Scientist: The surface our binder covers runs from a pair of strands to a neighbouring helical stretch of an Actinomycetes nucleotidyltransferase, with a tryptophan in each part. The binder is a helical minibinder of 68 residues.

Target: MANREIPEHVPLRPTGDVPVIVRVVWTDGTEEWRPARAVRWTSTHVMVAWRDDERDPRSERHEWLRAGDVARSVSWLVPPERTGR

Starting binder: NAVKEFERLAKKYEKKLKSKRHRKGVRKLRKFFAKQVKKGKQSKKNLSQLARVMLKQIKKAARKEAAQ

Modelled complex:
Amino acid sequence: MANREIPEHVPLRPTGDVPVIVRVVWTDGTEEWRPARAVRWTSTHVMVAWRDDERDPRSERHEWLRAGDVARSVSWLVPPERTGR
Amino acid sequence: NAVKEFERLAKKYEKKLKSKRHRKGVRKLRKFFAKQVKKGKQSKKNLSQLARVMLKQIKKAARKEAAQ
């Protein structure tokens, strides 16, 4: 994943569990916007989670993204529940 | 033009939605979308995909209000 970026100071406590839409850039240069869950964040970065295979919980991944790649405001429209299912 | 169509539909739903929370959510999504357009980093295809995913969430909120 080409747009992964870890913040300098990673919060060790979960900040929440809110639905988001995230921009993923793959190493082959393909891009997508997809539903995900935001579970930790700073002022500049958000840790998001989604399943690569919706049927397999073990395919869940967590990635740090810059806040500009995350639309957190979707949480105002959807209750905090798992996304990507 | 997917950009203009998103703005038109998002404004329509913002007026239609009953919840202040939902209306604020739509306004925030419109701001985020406008920022992505202004940056110019993304293709028309990616912006159209973002618009479709955002509208899906807005329509979900509208259906939920209609069911109450």
């Amino acid at each position: 994943m080409a747009n992964r970026e870890i913040p300098e100071h990673v919060p060790l406590r979960p900040t929440g569990d809110v639905p988001v839409i995230v921009r993923v850039v793959w190493t082959d240069g393909t891009e997508e916007w997809r539903p995900a869950r935001a579970v930790r964040w700073t002022s500049t970065h958000v840790m998001v989670a989604w399943r690569d295979d919706e049927r397999d919980p073990r395919s869940e991944r967590h990635e740090w993204l810059r806040a500009g790649d995350v639309a957190r405001s979707v949480s105002w429209l959807v209750p905090p529940e798992r996304t990507g299912r | 033009n997917a950009v203009k169509e998103f703005e038109r539909l998002a404004k329509k739903y913002e007026k239609k939605l009953k919840s202040k929370r939902h209306r604020k959510g739509v306004r925030k999504l419109r701001k985020f979308f406008a920022k992505q357009v202004k940056k110019g980093k993304q293709s028309k295809k990616n912006l159209s995909q973002l618009a479709r995913v955002m509208l899906k969430q807005i329509k979900k909120a509208a259906r939920k209000e209609a069911a109450q």

How do they meet?

Colleague: All structures and outcomes here are computed predictions, not measurements. The binder's helix 2 lies along target S73, V74, W76 and L77 and reaches W33. Helix 3 covers the target's strand residues I21, E31, E32 and W33, then extends to V74 and L77. Each candidate is made from the best design so far, the baseline, and compared with it.

Scientist: Take F32V/K39R/Q57R. In helix 2, F32 rests against target W33, V70 and A71, and K39 grazes G68. In helix 3, Q57 meets target V74. Do these replacements sacrifice binding strength?

Colleague: Yes, predicted strength falls sharply, and no reliable bound arrangement emerges. Shrinking F32 may leave a hollow in the interface, but the three effects can't be separated.

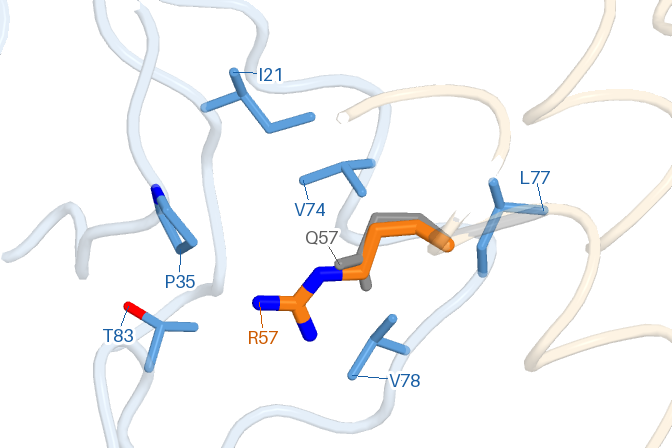
Q57R overlaid on the earlier pose near target I21, V74 and L77, with the old side chain gray, the new one orange and target residues blue. In every panel, a dashed line is a polar contact in that particular model; a bond that most other predictions lack is treated as absent in the text.

Scientist: Q49, in helix 3, touches target E32 and W33 and hydrogen-bonds to the W33 backbone. How should Q49N rank against the baseline?

Colleague: Above it in predicted binding, so Q49N is carried forward. Asparagine keeps both interactions with target W33 and gives up E32. One carbon shorter, it may make the same bond with less flexibility to lose.

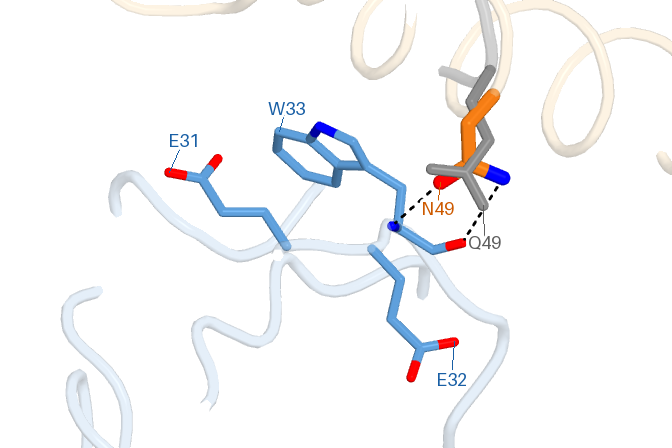
Q49N beside target E31, E32 and W33.

Scientist: R21, in helix 2, bonds to the backbone of target S75 and W76 and leans on W76 and P80. In helix 3, Q57 meets target V74 and A61 meets L77. With R21H/Q57R/A61G, does the binder hold on any differently?

Colleague: Yes, it is predicted to lose hold. H21 still touches target W76, without the backbone bonds, and G61 only brushes W76 and L77. R57 reaches target L77 and bonds to the V20 backbone, but helix 2 sheds contacts with W76 and L77. Those losses, or glycine's weak helix preference, could be responsible.

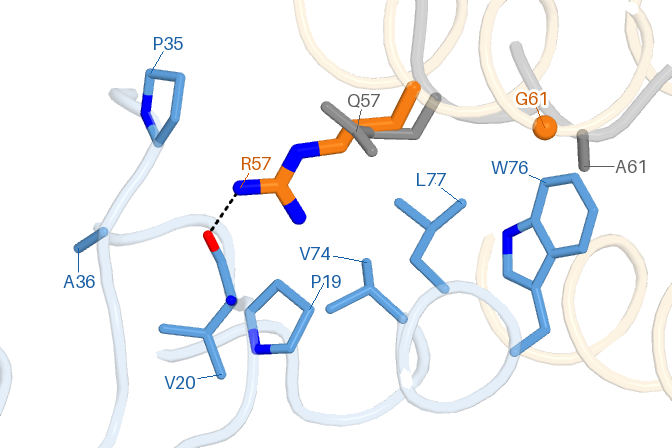
Q57R and A61G with target V20, V74, W76 and L77.

Scientist: Loop residue Q42 lies against target W33 and hydrogen-bonds to it. In helix 3, N46 bonds to target E31 and Q57 touches V74. Would you expect Q42M/N46S/Q57L to loosen the hold?

Colleague: Yes, the modelled hold loosens. S46 bonds to both target E31 and W33, and L57 reaches target I21 as well as V74, but M42 loses the bond to W33. That loss may outweigh the gains, though this candidate doesn't isolate it.

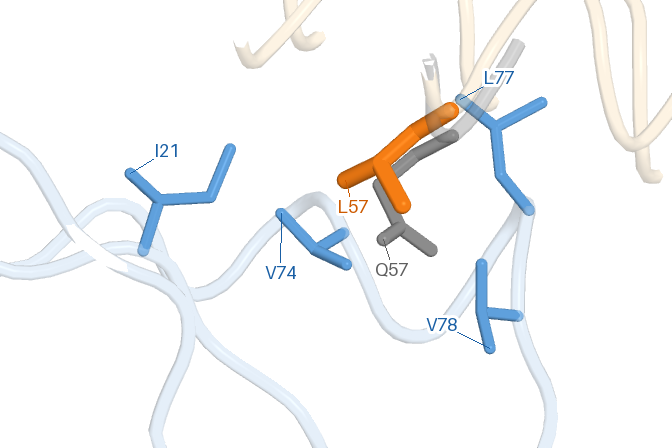
Q57L among target I21, V74, L77 and V78.

Scientist: I58, in helix 3, only grazes target L77. Does I58W cost binding strength?

Colleague: Yes, the predicted cost is large. Tryptophan contacts target V74, L77, P79 and P80, but the binder shifts, and R21, K24 and K28 each lose an interaction with target W76 or S73. The bulky ring seems to gain its contacts by displacing helix 2.

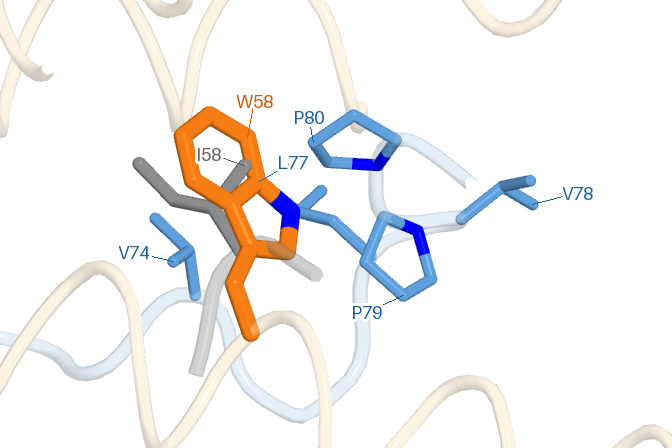
I58W near target V74, L77, P79 and P80, with the old binder overlaid on the new pose.

Scientist: K38, in helix 2, has no lasting contact with the target. Where does K38R rank?

Colleague: About level with the baseline in the predictions, so it isn't kept. Arginine doesn't engage the target either, and exchanging positive side chains away from the interface probably changes little.

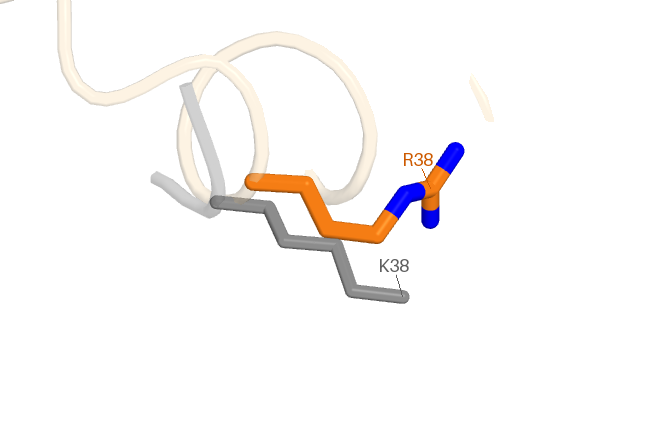
K38R, with no target residue near enough to draw.

Scientist: M54, in helix 3, lightly touches target I21 and A71. If we swap in M54I, does the hold change?

Colleague: Yes, the computed hold weakens. Isoleucine brushes only target I21. Elsewhere, binder K28 loses target S73, F32 loses V70, and Q42 loses its bond to W33. Branching close to the backbone may alter how the helices settle.

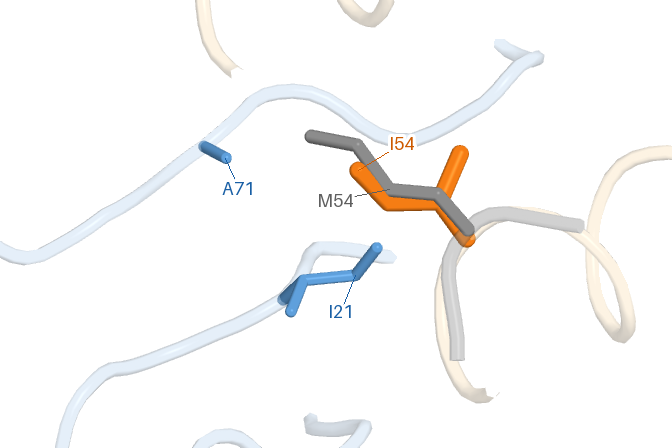
M54I beside target I21 and A71.

Scientist: Now L17F/M54I/Q57F. L17 is a loop residue without steady target contact, M54 grazes target I21 and A71, and Q57 meets V74. Would you expect a looser hold?

Colleague: No, it is predicted to tighten, and all three replacements join Q49N in the baseline. F57 spreads across target I21, P35, V74 and V78, while binder L29 and I58 gain packing against L77. F17 stays clear, and I54 just brushes target I21. An aromatic ring on that nonpolar patch is the likeliest explanation, since M54I alone is unfavorable, but Q57F isn't isolated and F17 could contribute through the fold.

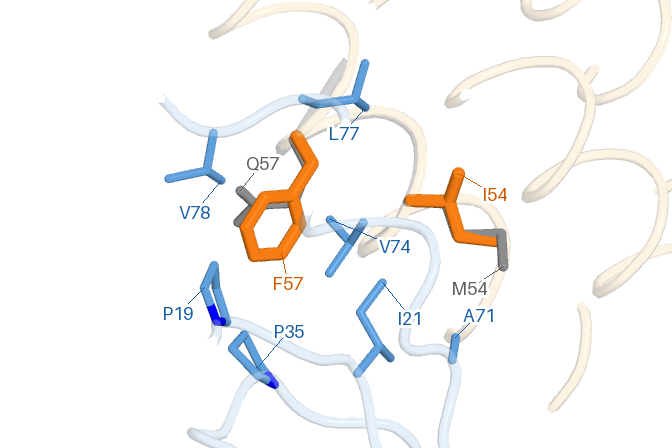
Q57F and M54I with target I21, P35, A71, V74 and V78.

Scientist: Position 54 is now isoleucine, skimming target I21. Does I54F sacrifice strength?

Colleague: Yes, predicted binding is far weaker. The ring packs against target I21, A71 and V74, but binder V53 and F57 lose target P35, and I58 loses L77. It appears to prop helix 3 away from its other contacts.

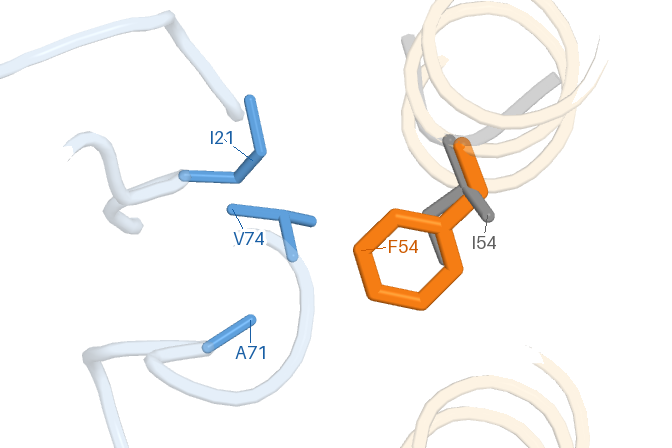
I54F with target I21, A71 and V74.

Scientist: L50, in helix 3, sits against target W33. How should L50N rank?

Colleague: Far below the baseline in predicted binding, with no dependable placement on the target. Leucine gives the tryptophan a nonpolar partner, whereas a polar amide is probably costly to bury there.

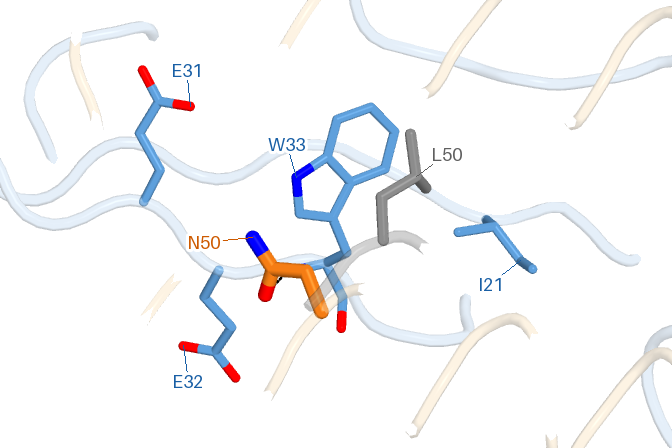
L50N near target I21, E31, E32 and W33.

Scientist: If we swap in L50Y at that same contact with target W33, does the binder hold on differently?

Colleague: Yes, it loses much of its modelled hold, and its position is uncertain. Tyrosine may be too large. Together with asparagine, it suggests a site that needs both nonpolar character and modest size.

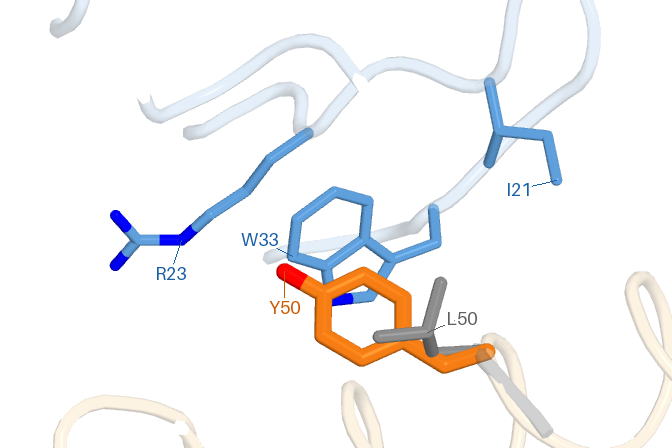
L50Y overlaid on the earlier pose near target I21, R23 and W33.

Scientist: Back at I54, with its light touch on target I21, would you expect I54W to loosen the hold?

Colleague: Yes, severely, and the prediction settles on no convincing complex. As with phenylalanine, there seems to be too little room for a ring. Sparse contact needn't mean an empty pocket.

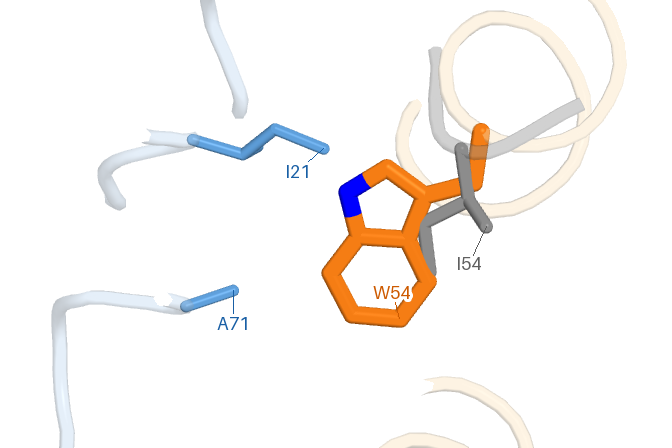
I54W overlaid on the earlier pose beside target I21 and A71.

Scientist: Binder N49 touches target W33 and bonds to its backbone. Does N49K give up binding strength?

Colleague: Yes, computed strength drops. Lysine loses both interactions and only skims target E31 and E32. Placing a positive charge near those glutamates apparently doesn't replace a well-positioned amide.

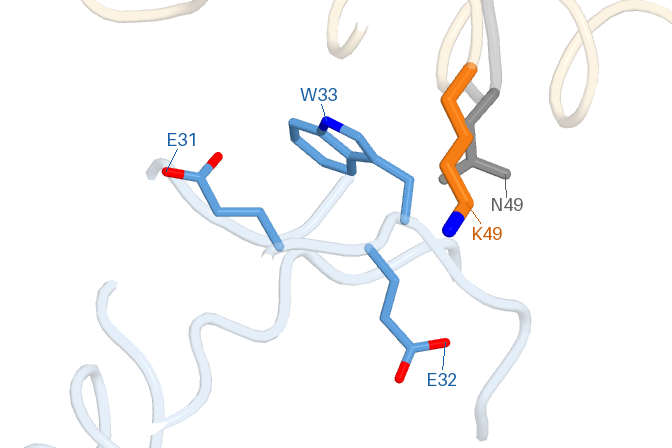
N49K beside target E31, E32 and W33.

Scientist: In helix 2, L29 contacts target S73, V74 and L77, and Q36 contacts W33. In helix 3, I58 rests on target L77. How does L29M/Q36D/I58T rank?

Colleague: Far below the baseline, as predicted, with no trustworthy pose from which to read contacts. Three packing residues change together, and aspartate and threonine both suit helices poorly, so the interface or the fold could suffer.

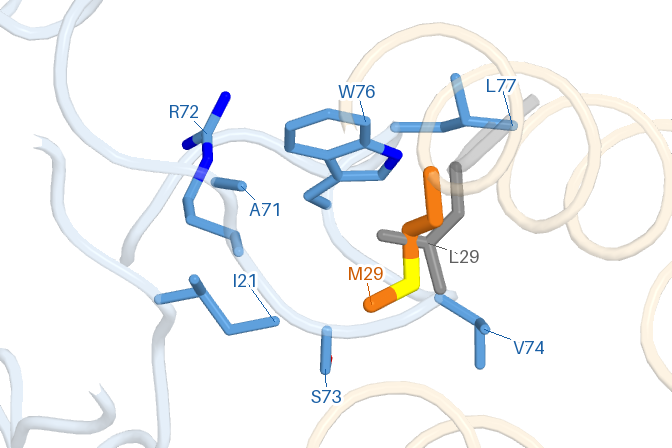
L29M near target S73, V74, W76 and L77.

Scientist: If we swap in I58A alone, where isoleucine meets target L77, is the hold any different?

Colleague: Not really. It is predicted to be about the same, and the baseline keeps I58. Alanine hardly reaches target L77, but binder F17 now packs there and may compensate. This position seems to tolerate trimming better than added bulk.

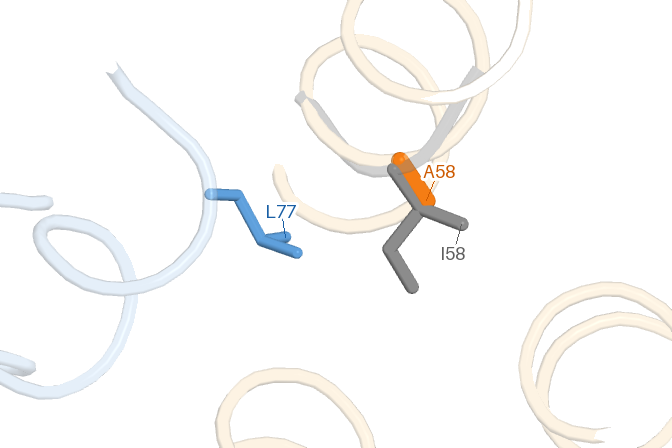
I58A beside target L77.

Scientist: Loop residue Q42 both touches and hydrogen-bonds to target W33. Would you expect Q42M by itself to loosen the hold?

Colleague: Yes, the modelled hold loosens greatly. Methionine keeps the packing but loses the hydrogen bond. The side chains are similar in size, which points to glutamine's polar amide as the important feature.

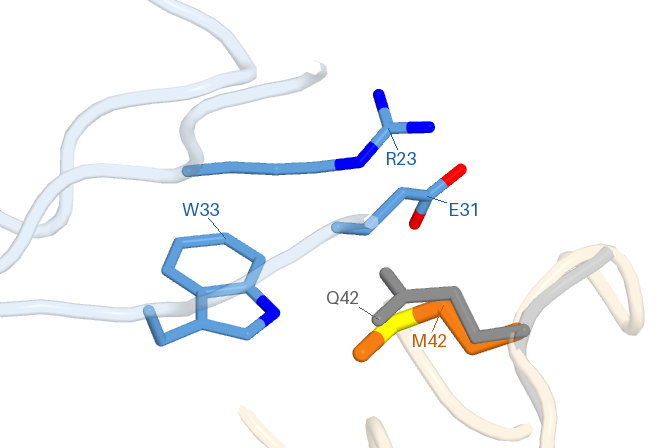
Q42M with target R23, E31 and W33.

Scientist: R21 lies against target W76 and bonds to the backbone of S75, W76 and V78. N46 bonds to target E31, and K59, also in helix 3, has no steady contact. Does R21K/N46S/K59L sacrifice strength?

Colleague: No, predicted strength is roughly preserved, and the baseline stands. K21 keeps the packing on target W76 without the backbone bonds, S46 bonds to target E31 and W33, and L59 stays clear. Binder I58 also loses target L77. Serine's extra bond might offset the losses, or arginine's bonds may be dispensable.

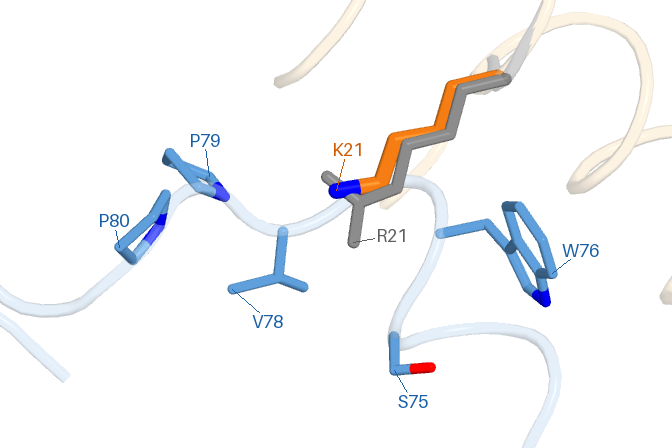
R21K near target S75, W76 and V78.

Scientist: Which design comes out best overall?

Colleague: The one carrying L17F/Q49N/M54I/Q57F. It is predicted to bind far better than the start, with a confidently modelled interface.

Final binder: NAVKEFERLAKKYEKKFKSKRHRKGVRKLRKFFAKQVKKGKQSKKNLSNLARVILKFIKKAARKEAAQ

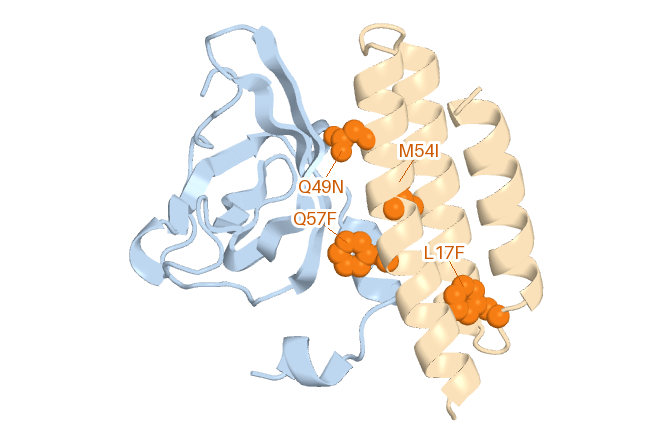
The final complex, with the target pale blue, the binder pale orange and side chains that differ from the start as orange spheres.

Scientist: So what does this target want from a binder?

Colleague: Around target W33, the predictions favor nonpolar packing combined with well-placed amides: leucine at binder position 50, glutamine at 42, and asparagine at 49 for the backbone bond. Binder F32 packs there too, although its contribution is never isolated, and position 46 offers a polar partner to target E31.

On target I21, P35, V74 and V78, they favor phenylalanine at 57, at least alongside F17 and I54. Binder R21, K28 and L29 help cover the target's helical stretch, though lysine at 21 is tolerated in one combination, as is alanine alone at 58.

The predictions disfavor aromatic rings at 50, 54 and 58, asparagine at 50, and losing the amides at 42 or 49. A larger side chain appears useful only when its new contacts leave the rest of the binder seated.